Side-chain recognition between a nanobody and a DUF427 protein

The surface this nanobody covers, on a DUF427 domain-containing protein from Pseudomonadota, has two adjoining parts. The binder's CDR2 loop lies against a short helix near the target's N-terminus and the loops around it, while CDR3 runs along an exposed strand and reaches the aromatic side chains beside it.

Target sequence: MSKSPGHQQWPEHKVQEQHLDQRVQVEINDEVVTESNDVIKVDEDHCPSRYYFPRSDVRMDKLEQSPATTKCPFKGAAHYYHLNLGDKKFEDAVWTYEEPYEEHRELKDRLAFYDDKFPDIHIELGYQE

Starting nanobody sequence: QVQLVESGGGLVQAGGSLRLSCAASGSISSFNTLGWYRQAPGKQRELVAVIFYGIYREYADSVEGRSTISSDNAKNTVYLQLSSLKPEDTAVYYCNANRHEHYFTTGGDGYWGQGTQVTVSS

Co-folded model of the target and the binder:
Amino acid sequence: MSKSPGHQQWPEHKVQEQHLDQRVQVEINDEVVTESNDVIKVDEDHCPSRYYFPRSDVRMDKLEQSPATTKCPFKGAAHYYHLNLGDKKFEDAVWTYEEPYEEHRELKDRLAFYDDKFPDIHIELGYQE
Amino acid sequence: QVQLVESGGGLVQAGGSLRLSCAASGSISSFNTLGWYRQAPGKQRELVAVIFYGIYREYADSVEGRSTISSDNAKNTVYLQLSSLKPEDTAVYYCNANRHEHYFTTGGDGYWGQGTQVTVSS
């Protein structure tokens, strides 16, 4: 498995993936937007923990494509969605890697929620086998 | 709340050099990304240069080899040195600071300055 361009240049930077054994729920203003037992947790140096959900477990009807894109030299190019709940719009609150680098291929097409920017977004970890 | 103020723009002859400064009202060490973007009339805003995690530097292909991004944490200031300027470098240059683990290549959020105009005459 080839290393990302970022890891080739800065091998000390850690990006760790962990498939969780727990059910994870995303709740916004008391409304559950997603709930999944197939979540990948990412712990990256200098970053808060991120939780990557499969699209099949996410209310995709609440997501609107955004023109925003970002680049991570370790994970790849990210594309964003706005999250629409009732009259409220959370701009660029969800991102995905459509073409992650090979070492992070498990993140492909999964969705992450921007809970540290939007305090109304709550990610809750449940205890399940 | 952080305010960003760019300075150092102006009119310059092709082949010349310019140093842009971005003064922050707060600590720049709290941001994962610090960057310079530019927008020419009728075009999308594009990345010029970025420092992320305080360590890693990347440059757009259009300025590679003739630009240097740097920062001074003690002065809370980010710099962009441009040399061998071309008329195509004419744009409003914006400073951006963000706490994301990645940097924006198009649209996005974070803290933006109001911009400084650079005009390169032939």
């Amino acid at each position: 498995m080839s290393k990302s361009p970022g890891h080739q240049q800065w091998p000390e930077h850690k990006v760790q993936e962990q498939h969780l054994d727990q059910r994870v729920q995303v709740e916004i203003n008391d409304e559950v937007v997603t709930e999944s037992n197939d979540v990948i947790k990412v712990d990256e140096d200098h970053c808060p923990s991120r939780y990557y959900f499969p699209r099949s477990d996410v209310r995709m009807d609440k997501l609107e494509q955004s023109p925003a894109t970002t680049k991570c030299p370790f994970k790849g190019a990210a594309h964003y969605y706005h999250l629409n709940l009732g009259d409220k719009k959370f701009e660029d609150a969800v991102w995905t890697y459509e073409e992650p680098y090979e070492e992070h291929r498990e993140l492909k097409d999964r969705l992450a929620f921007y809970d540290d920017k939007f305090p109304d977004i709550h990610i809750e970890l449940g205890y399940q086998e | 709340q952080v305010q960003l103020v760019e300075s150092g723009g102006g009119l310059v002859q092709a082949g010349g050099s310019l140093r842009l400064s971005c003064a922050a009202s707060g600590s720049i060490s709290s941001f994962n990304t610090l960057g310079w973007y530019r927008q020419a009339p009728g075009k999308q805003r594009e990345l010029v240069a970025v420092i992320f995690y305080g360590i890693y530097r990347e440059y757009a292909d259009s300025v590679e080899g003739r630009s240097t991004i740097s920062s001074d944490n003690a002065k809370n200031t980010v710099y962009l040195q441009l040399s061998s300027l071309k008329p195509e470098d004419t744009a409003v240059y914006y400073c951006n600071a963000n706490r994301h683990e990645h940097y924006f290549t198009t649209g996005g959020d974070g803290y933006w300055g109001q911009g400084t105009q650079v005009t390169v005459s032939s």

Residues are numbered sequentially along each chain, not by an antibody numbering scheme. All structures and effects described here come from comparing computed predictions, and none is measured. Each candidate is made from and compared with the parent, the highest-ranking design up to that point. Substitutions are always in the binder.

The first candidate combines T106S and G107M in CDR3 and scores level with the starting design, which remains the parent. T106 hydrogen-bonds to the target's T69 and to the backbone of P67 and T69, while G107 only grazes A68 and T69. Neither replacement keeps a steady contact. This suggests that the threonine's bonds are dispensable, although small accompanying shifts in CDR2 could mask a cost.

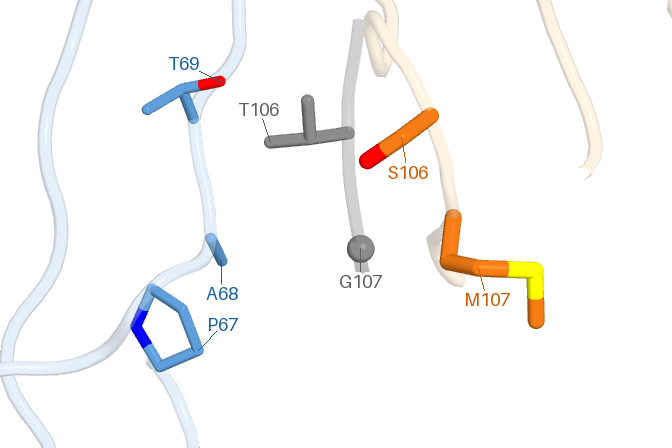
T106S and G107M beside P67, A68 and T69, with old side chains in gray, new ones in orange and target residues in blue. The close-ups each come from a single predicted structure, whose polar contacts are dashed; a bond that most other predictions lack is treated as absent in the text.

F104A, also in CDR3, is predicted to be advantageous and is carried forward. The phenylalanine rests on the target's T70, whereas alanine only brushes T69 and T70. In CDR2, Y53 and I55 now meet the target's W10, and Y56 moves from W10 to G6. The bulky ring may have kept the binder from settling well, since losing a contact is not in itself an explanation.

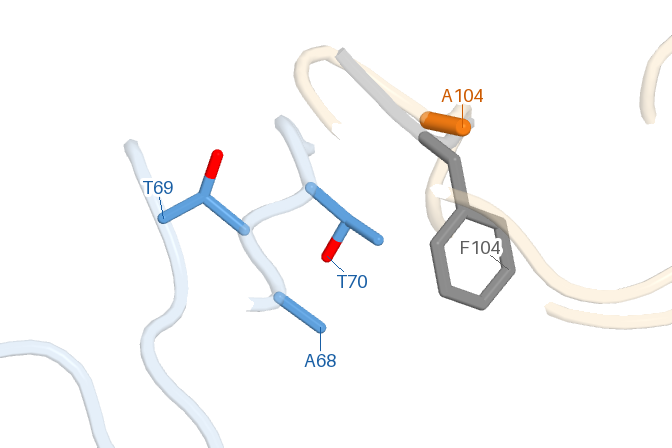
F104A beside the target's A68, T69 and T70.

Next door, Y103K ranks far lower and is dropped. Like the tyrosine, the lysine lies against the target's K71 and forms a main-chain hydrogen bond with it, but the recent CDR2 contacts revert. An aromatic ring suits the long hydrocarbon stem of K71, whereas a second lysine offers less flat surface and brings a like charge, which plausibly accounts for the loss.

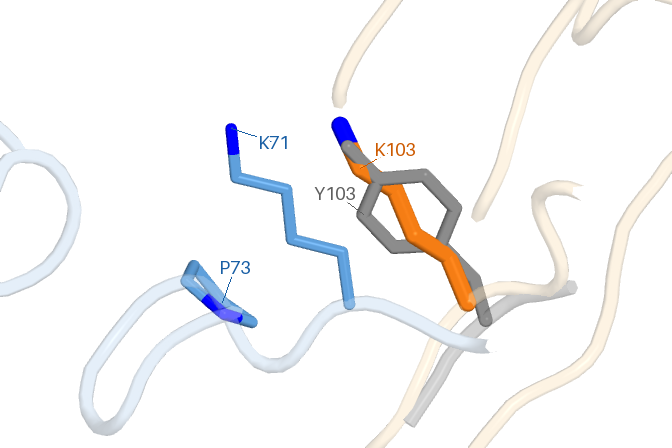
Y103K with the target's K71 and P73.

With I55R in CDR2 and T106V in CDR3, predicted binding is stronger, and this candidate becomes the parent. Arginine keeps the isoleucine's contact with the target's W10 and adds a salt bridge to E12. Valine has the shape of threonine without the hydroxyl, so it gives up the bond to P67 while still holding T69 through its backbone. The neighboring T105 gains a bond to the backbone of the target's T70. Either substitution could be responsible.

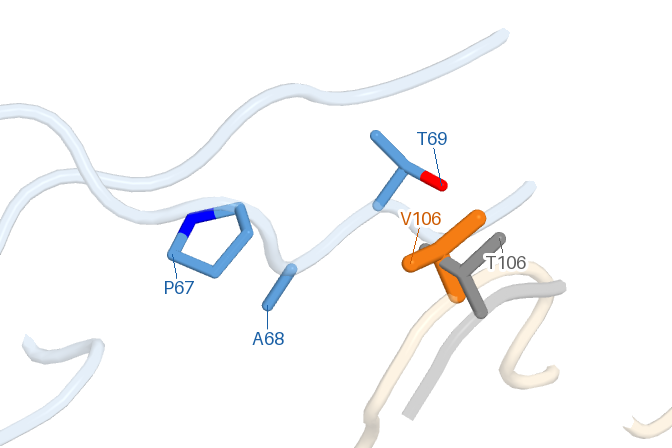
T106V beside the target's P67, A68 and T69.

The CDR3 pair A104T and T105S scores below the parent and is set aside. Position 104 stays at the fringe of the target's T69 and T70. At 105, serine retains the main-chain pairing with T69 but loses the threonine's other hydrogen bonds to T69 and T70. Threonine's methyl group may help aim its hydroxyl at the strand, though a cost from A104T cannot be excluded.

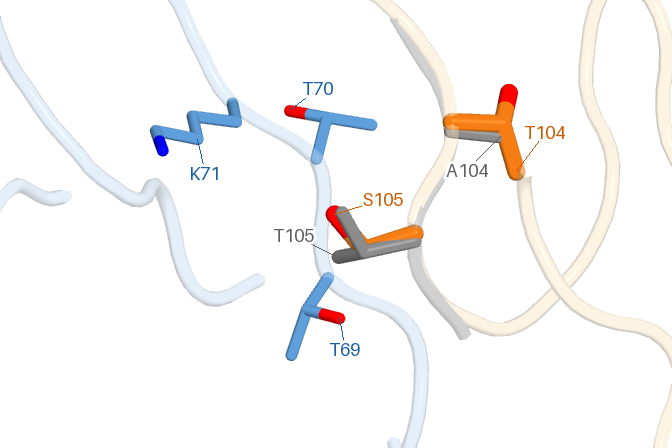
A104T and T105S along the target's T69, T70 and K71.

F52R with R55E, both in CDR2, also ranks lower and is not kept. R52 preserves the phenylalanine's contact with the target's P73 and reaches W10 as well. E55, however, loses both W10 and the salt bridge to E12, and merely skims H46. An acid is probably a poor fit near E12, but placing a charge at 52 may contribute too.

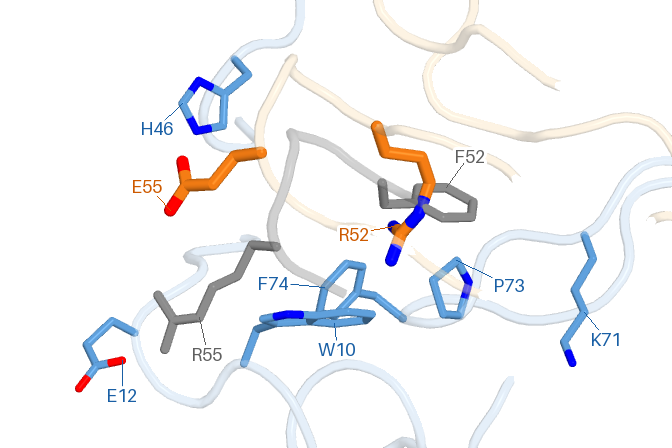
F52R and R55E among the target's W10, E12, H46 and P73.

Predicted binding is much weaker with H100W and Y103D in CDR3, so the parent stands. H100 sits against the target's W95 and Y114, while the larger tryptophan lies on K117 instead. D103 touches T70, having lost both the tyrosine's packing and its main-chain bond with K71. The binder's H102 also leaves K71, and the R55 salt bridge disappears. The disturbance spans both loops and cannot be assigned to one substitution.

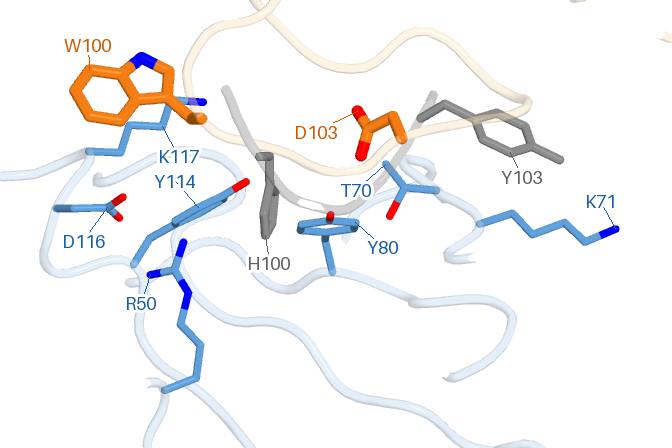
H100W and Y103D near the target's T70, K71, Y114 and K117.

A candidate carrying Y53L and R57E in CDR2 scores above the parent and replaces it. The tyrosine contacts the target's W10, H13 and H46, and leucine keeps W10 and H46. Position 57 bonds to the target's Q9 through its backbone both before and after. No contact is gained, so the reason is unclear, but a compact hydrophobic side chain may fit more easily between the two rings.

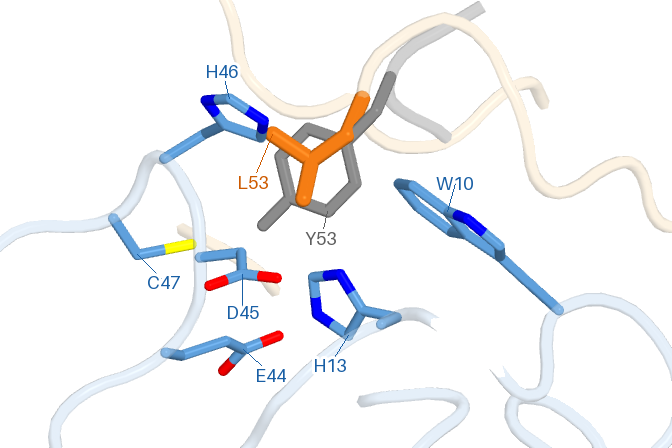
Y53L among the target's W10, H13 and H46.

L53E together with Y56N is predicted to be severely damaging and is discarded. In the parent, L53 lies on the target's W10 and H46, and Y56 covers G6, Q9 and P73. Once both CDR2 positions carry smaller or more polar groups, the binder can no longer be placed reliably, so there are no new contacts to interpret. Loss of hydrophobic packing is a likely cause.

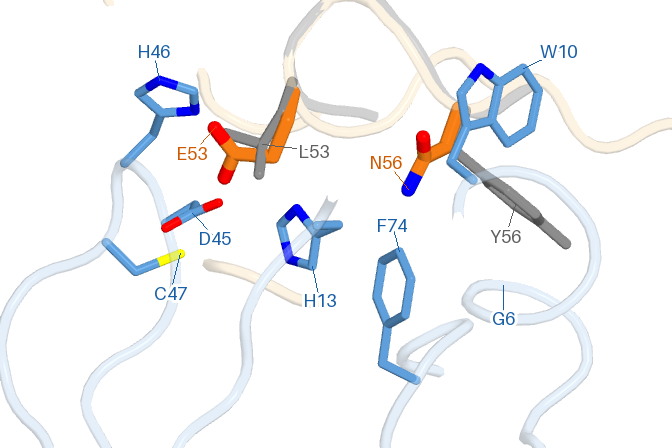
L53E and Y56N near the target's G6, W10, H13 and H46.

Y56R on its own ranks far below the parent and is rejected. The tyrosine's contacts with the target's G6, Q9 and P73 again give way to an uncertain binding arrangement. Glycine and proline offer surfaces on which a rigid ring can lie closely, and a flexible, charged arginine apparently cannot stand in for it.

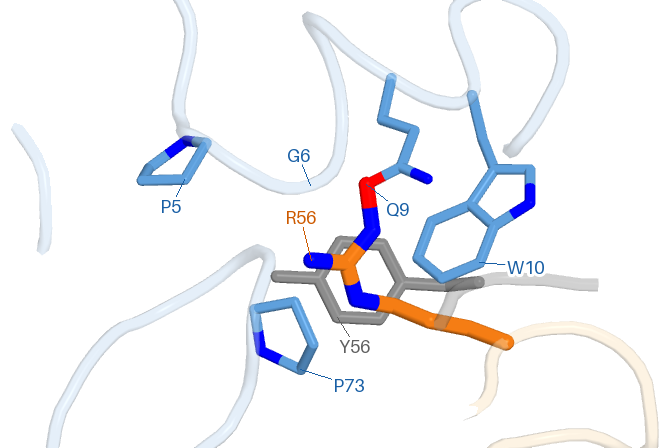
Y56R beside the target's G6, Q9, W10 and P73.

The reversion E57R is predicted to be tolerated, with essentially no change, and the parent keeps E57. Either residue bonds to the target's Q9 through the main chain, which would explain the indifference to charge. Because this candidate retains L53, it also points to Y53L as the source of the earlier pair's gain.

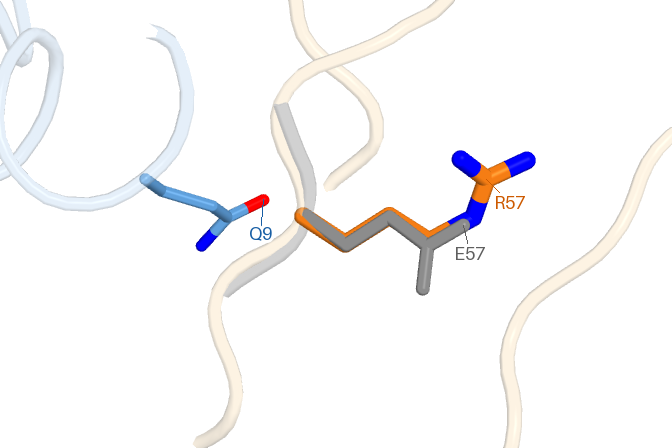
E57R beside the target's Q9.

Back in CDR3, Y103E scores far below the parent and is not adopted. The tyrosine packs against the target's K71 and P73, whereas glutamate keeps only the K71 contact and loses the main-chain bond. The binder's F52, H100 and H102 also shed contacts. An opposite charge might seem a natural partner for K71, yet no salt bridge forms here. With both lysine and glutamate faring poorly, the ring appears to matter more than charge.

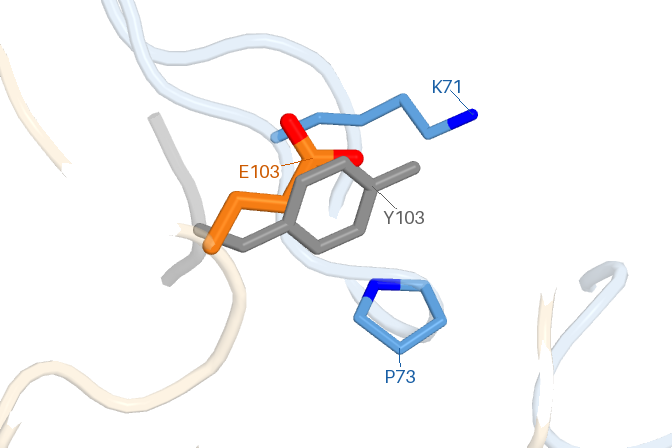
Y103E with the target's K71 and P73.

Combining Y56F in CDR2 with Y103A in CDR3 makes predicted binding much weaker, and neither is retained. F56 keeps the tyrosine's contacts with the target's G6, Q9 and P73 and adds W10. A103 keeps the main-chain bond to K71 but no longer packs on K71 or P73, and the binder's E57, H102 and T105 each lose an interaction. The missing ring at 103 is the likelier cause, although Y56F is not tested alone.

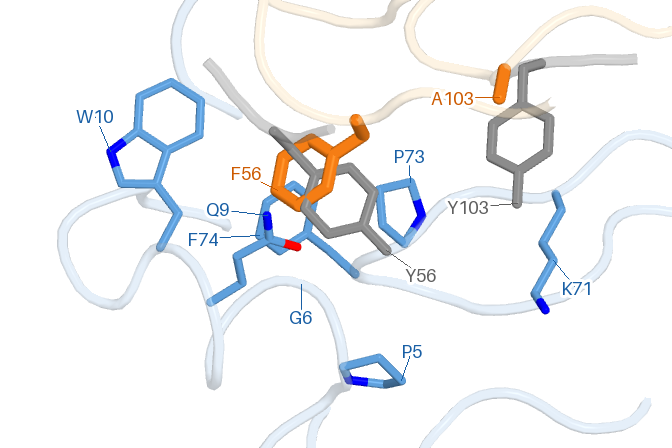
Y56F and Y103A near the target's G6, Q9, W10, K71 and P73.

Y56N by itself ranks far lower, leaving the parent unchanged. The short amide presumably cannot span the target's G6, Q9 and P73 as tyrosine does, and no dependable placement emerges. This substitution is enough to account for the outcome of its pairing with L53E, so the effect of an acid at 53 remains unknown.

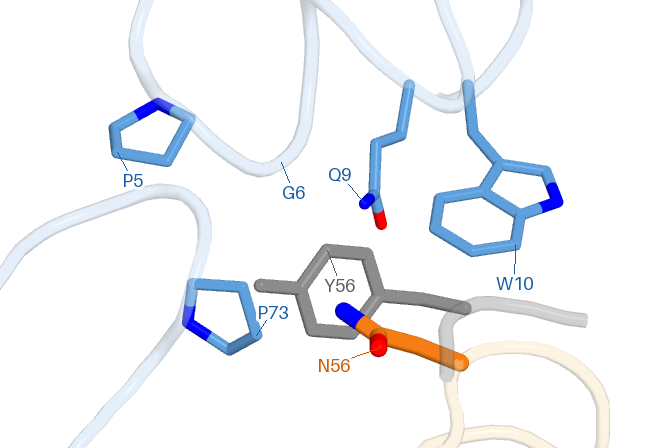
Y56N beside the target's G6, Q9, W10 and P73.

H102G in CDR3 is predicted to be damaging and is not carried forward. The histidine hydrogen-bonds to the target's T70, Y80 and Y97 and nestles against a pocket that includes K71, C72 and W95. Glycine makes only glancing contact with T70, K71 and C72, and the binder's Y103 slips off P73. An emptied pocket and a more flexible loop are both plausible costs.

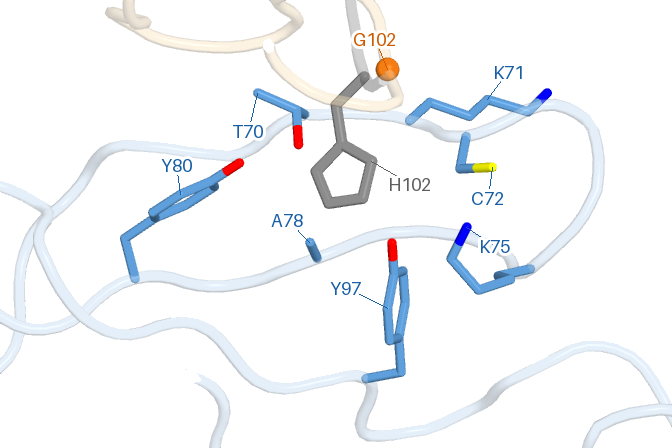
H102G among the target's T70, K71, C72, Y80 and Y97.

D109S, farther along CDR3, scores above the parent and is kept. The aspartate forms a salt bridge with the target's K117 and a hydrogen bond to Y114, while serine just brushes T70. These contacts do not explain the gain. Exposed salt bridges often contribute little, because their charges are already well served by water.

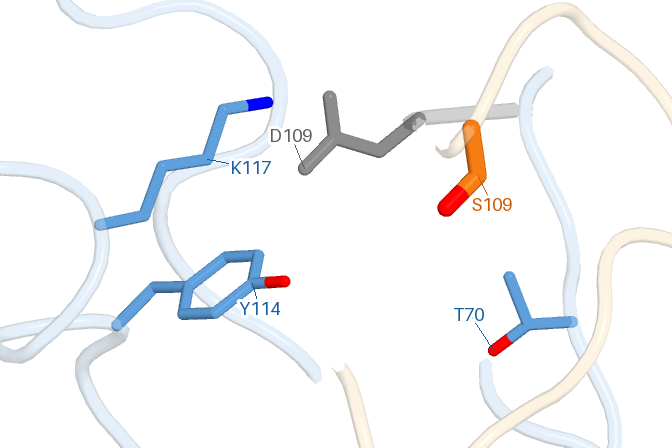
D109S with the target's T70, Y114 and K117.

This candidate is the best overall. It carries Y53L, I55R, R57E, F104A, T106V and D109S, ranks far higher than the starting design, and has a confidently predicted interface.

Final nanobody sequence: QVQLVESGGGLVQAGGSLRLSCAASGSISSFNTLGWYRQAPGKQRELVAVIFLGRYEEYADSVEGRSTISSDNAKNTVYLQLSSLKPEDTAVYYCNANRHEHYATVGGSGYWGQGTQVTVSS

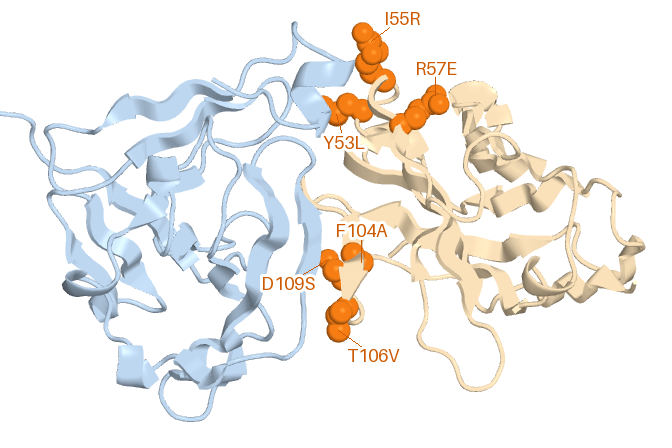
The final complex, with the target in pale blue, the binder in pale orange and side chains that differ from the start as orange spheres.

The predictions favor a binder anchored by aromatic rings: Y56 over the target's G6, Q9 and P73, and Y103 against K71 and P73. Between strand and aromatic wall, the pocket formed by the target's T70, Y80, W95 and Y97 suits H102, which both packs and hydrogen-bonds. Binder positions 103, 105 and 106 pair with the strand through their backbones, with threonine apparently preferred at 105. Around the target's W10, leucine is favored at 53. F52, R55, H100 and V106 fit, though their evidence comes from paired substitutions and the R55 salt bridge to E12 is absent from the final model. The binder's E58 and E101 form salt bridges with K71 and R50, but their value is untested.

Smaller side chains are favored at the margins, alanine at 104 and serine at 109, while 57 accepts either charge. What the predictions argue against is trading the rings at 56 or 103 for charged or small residues, or leaving the pocket at 102 empty.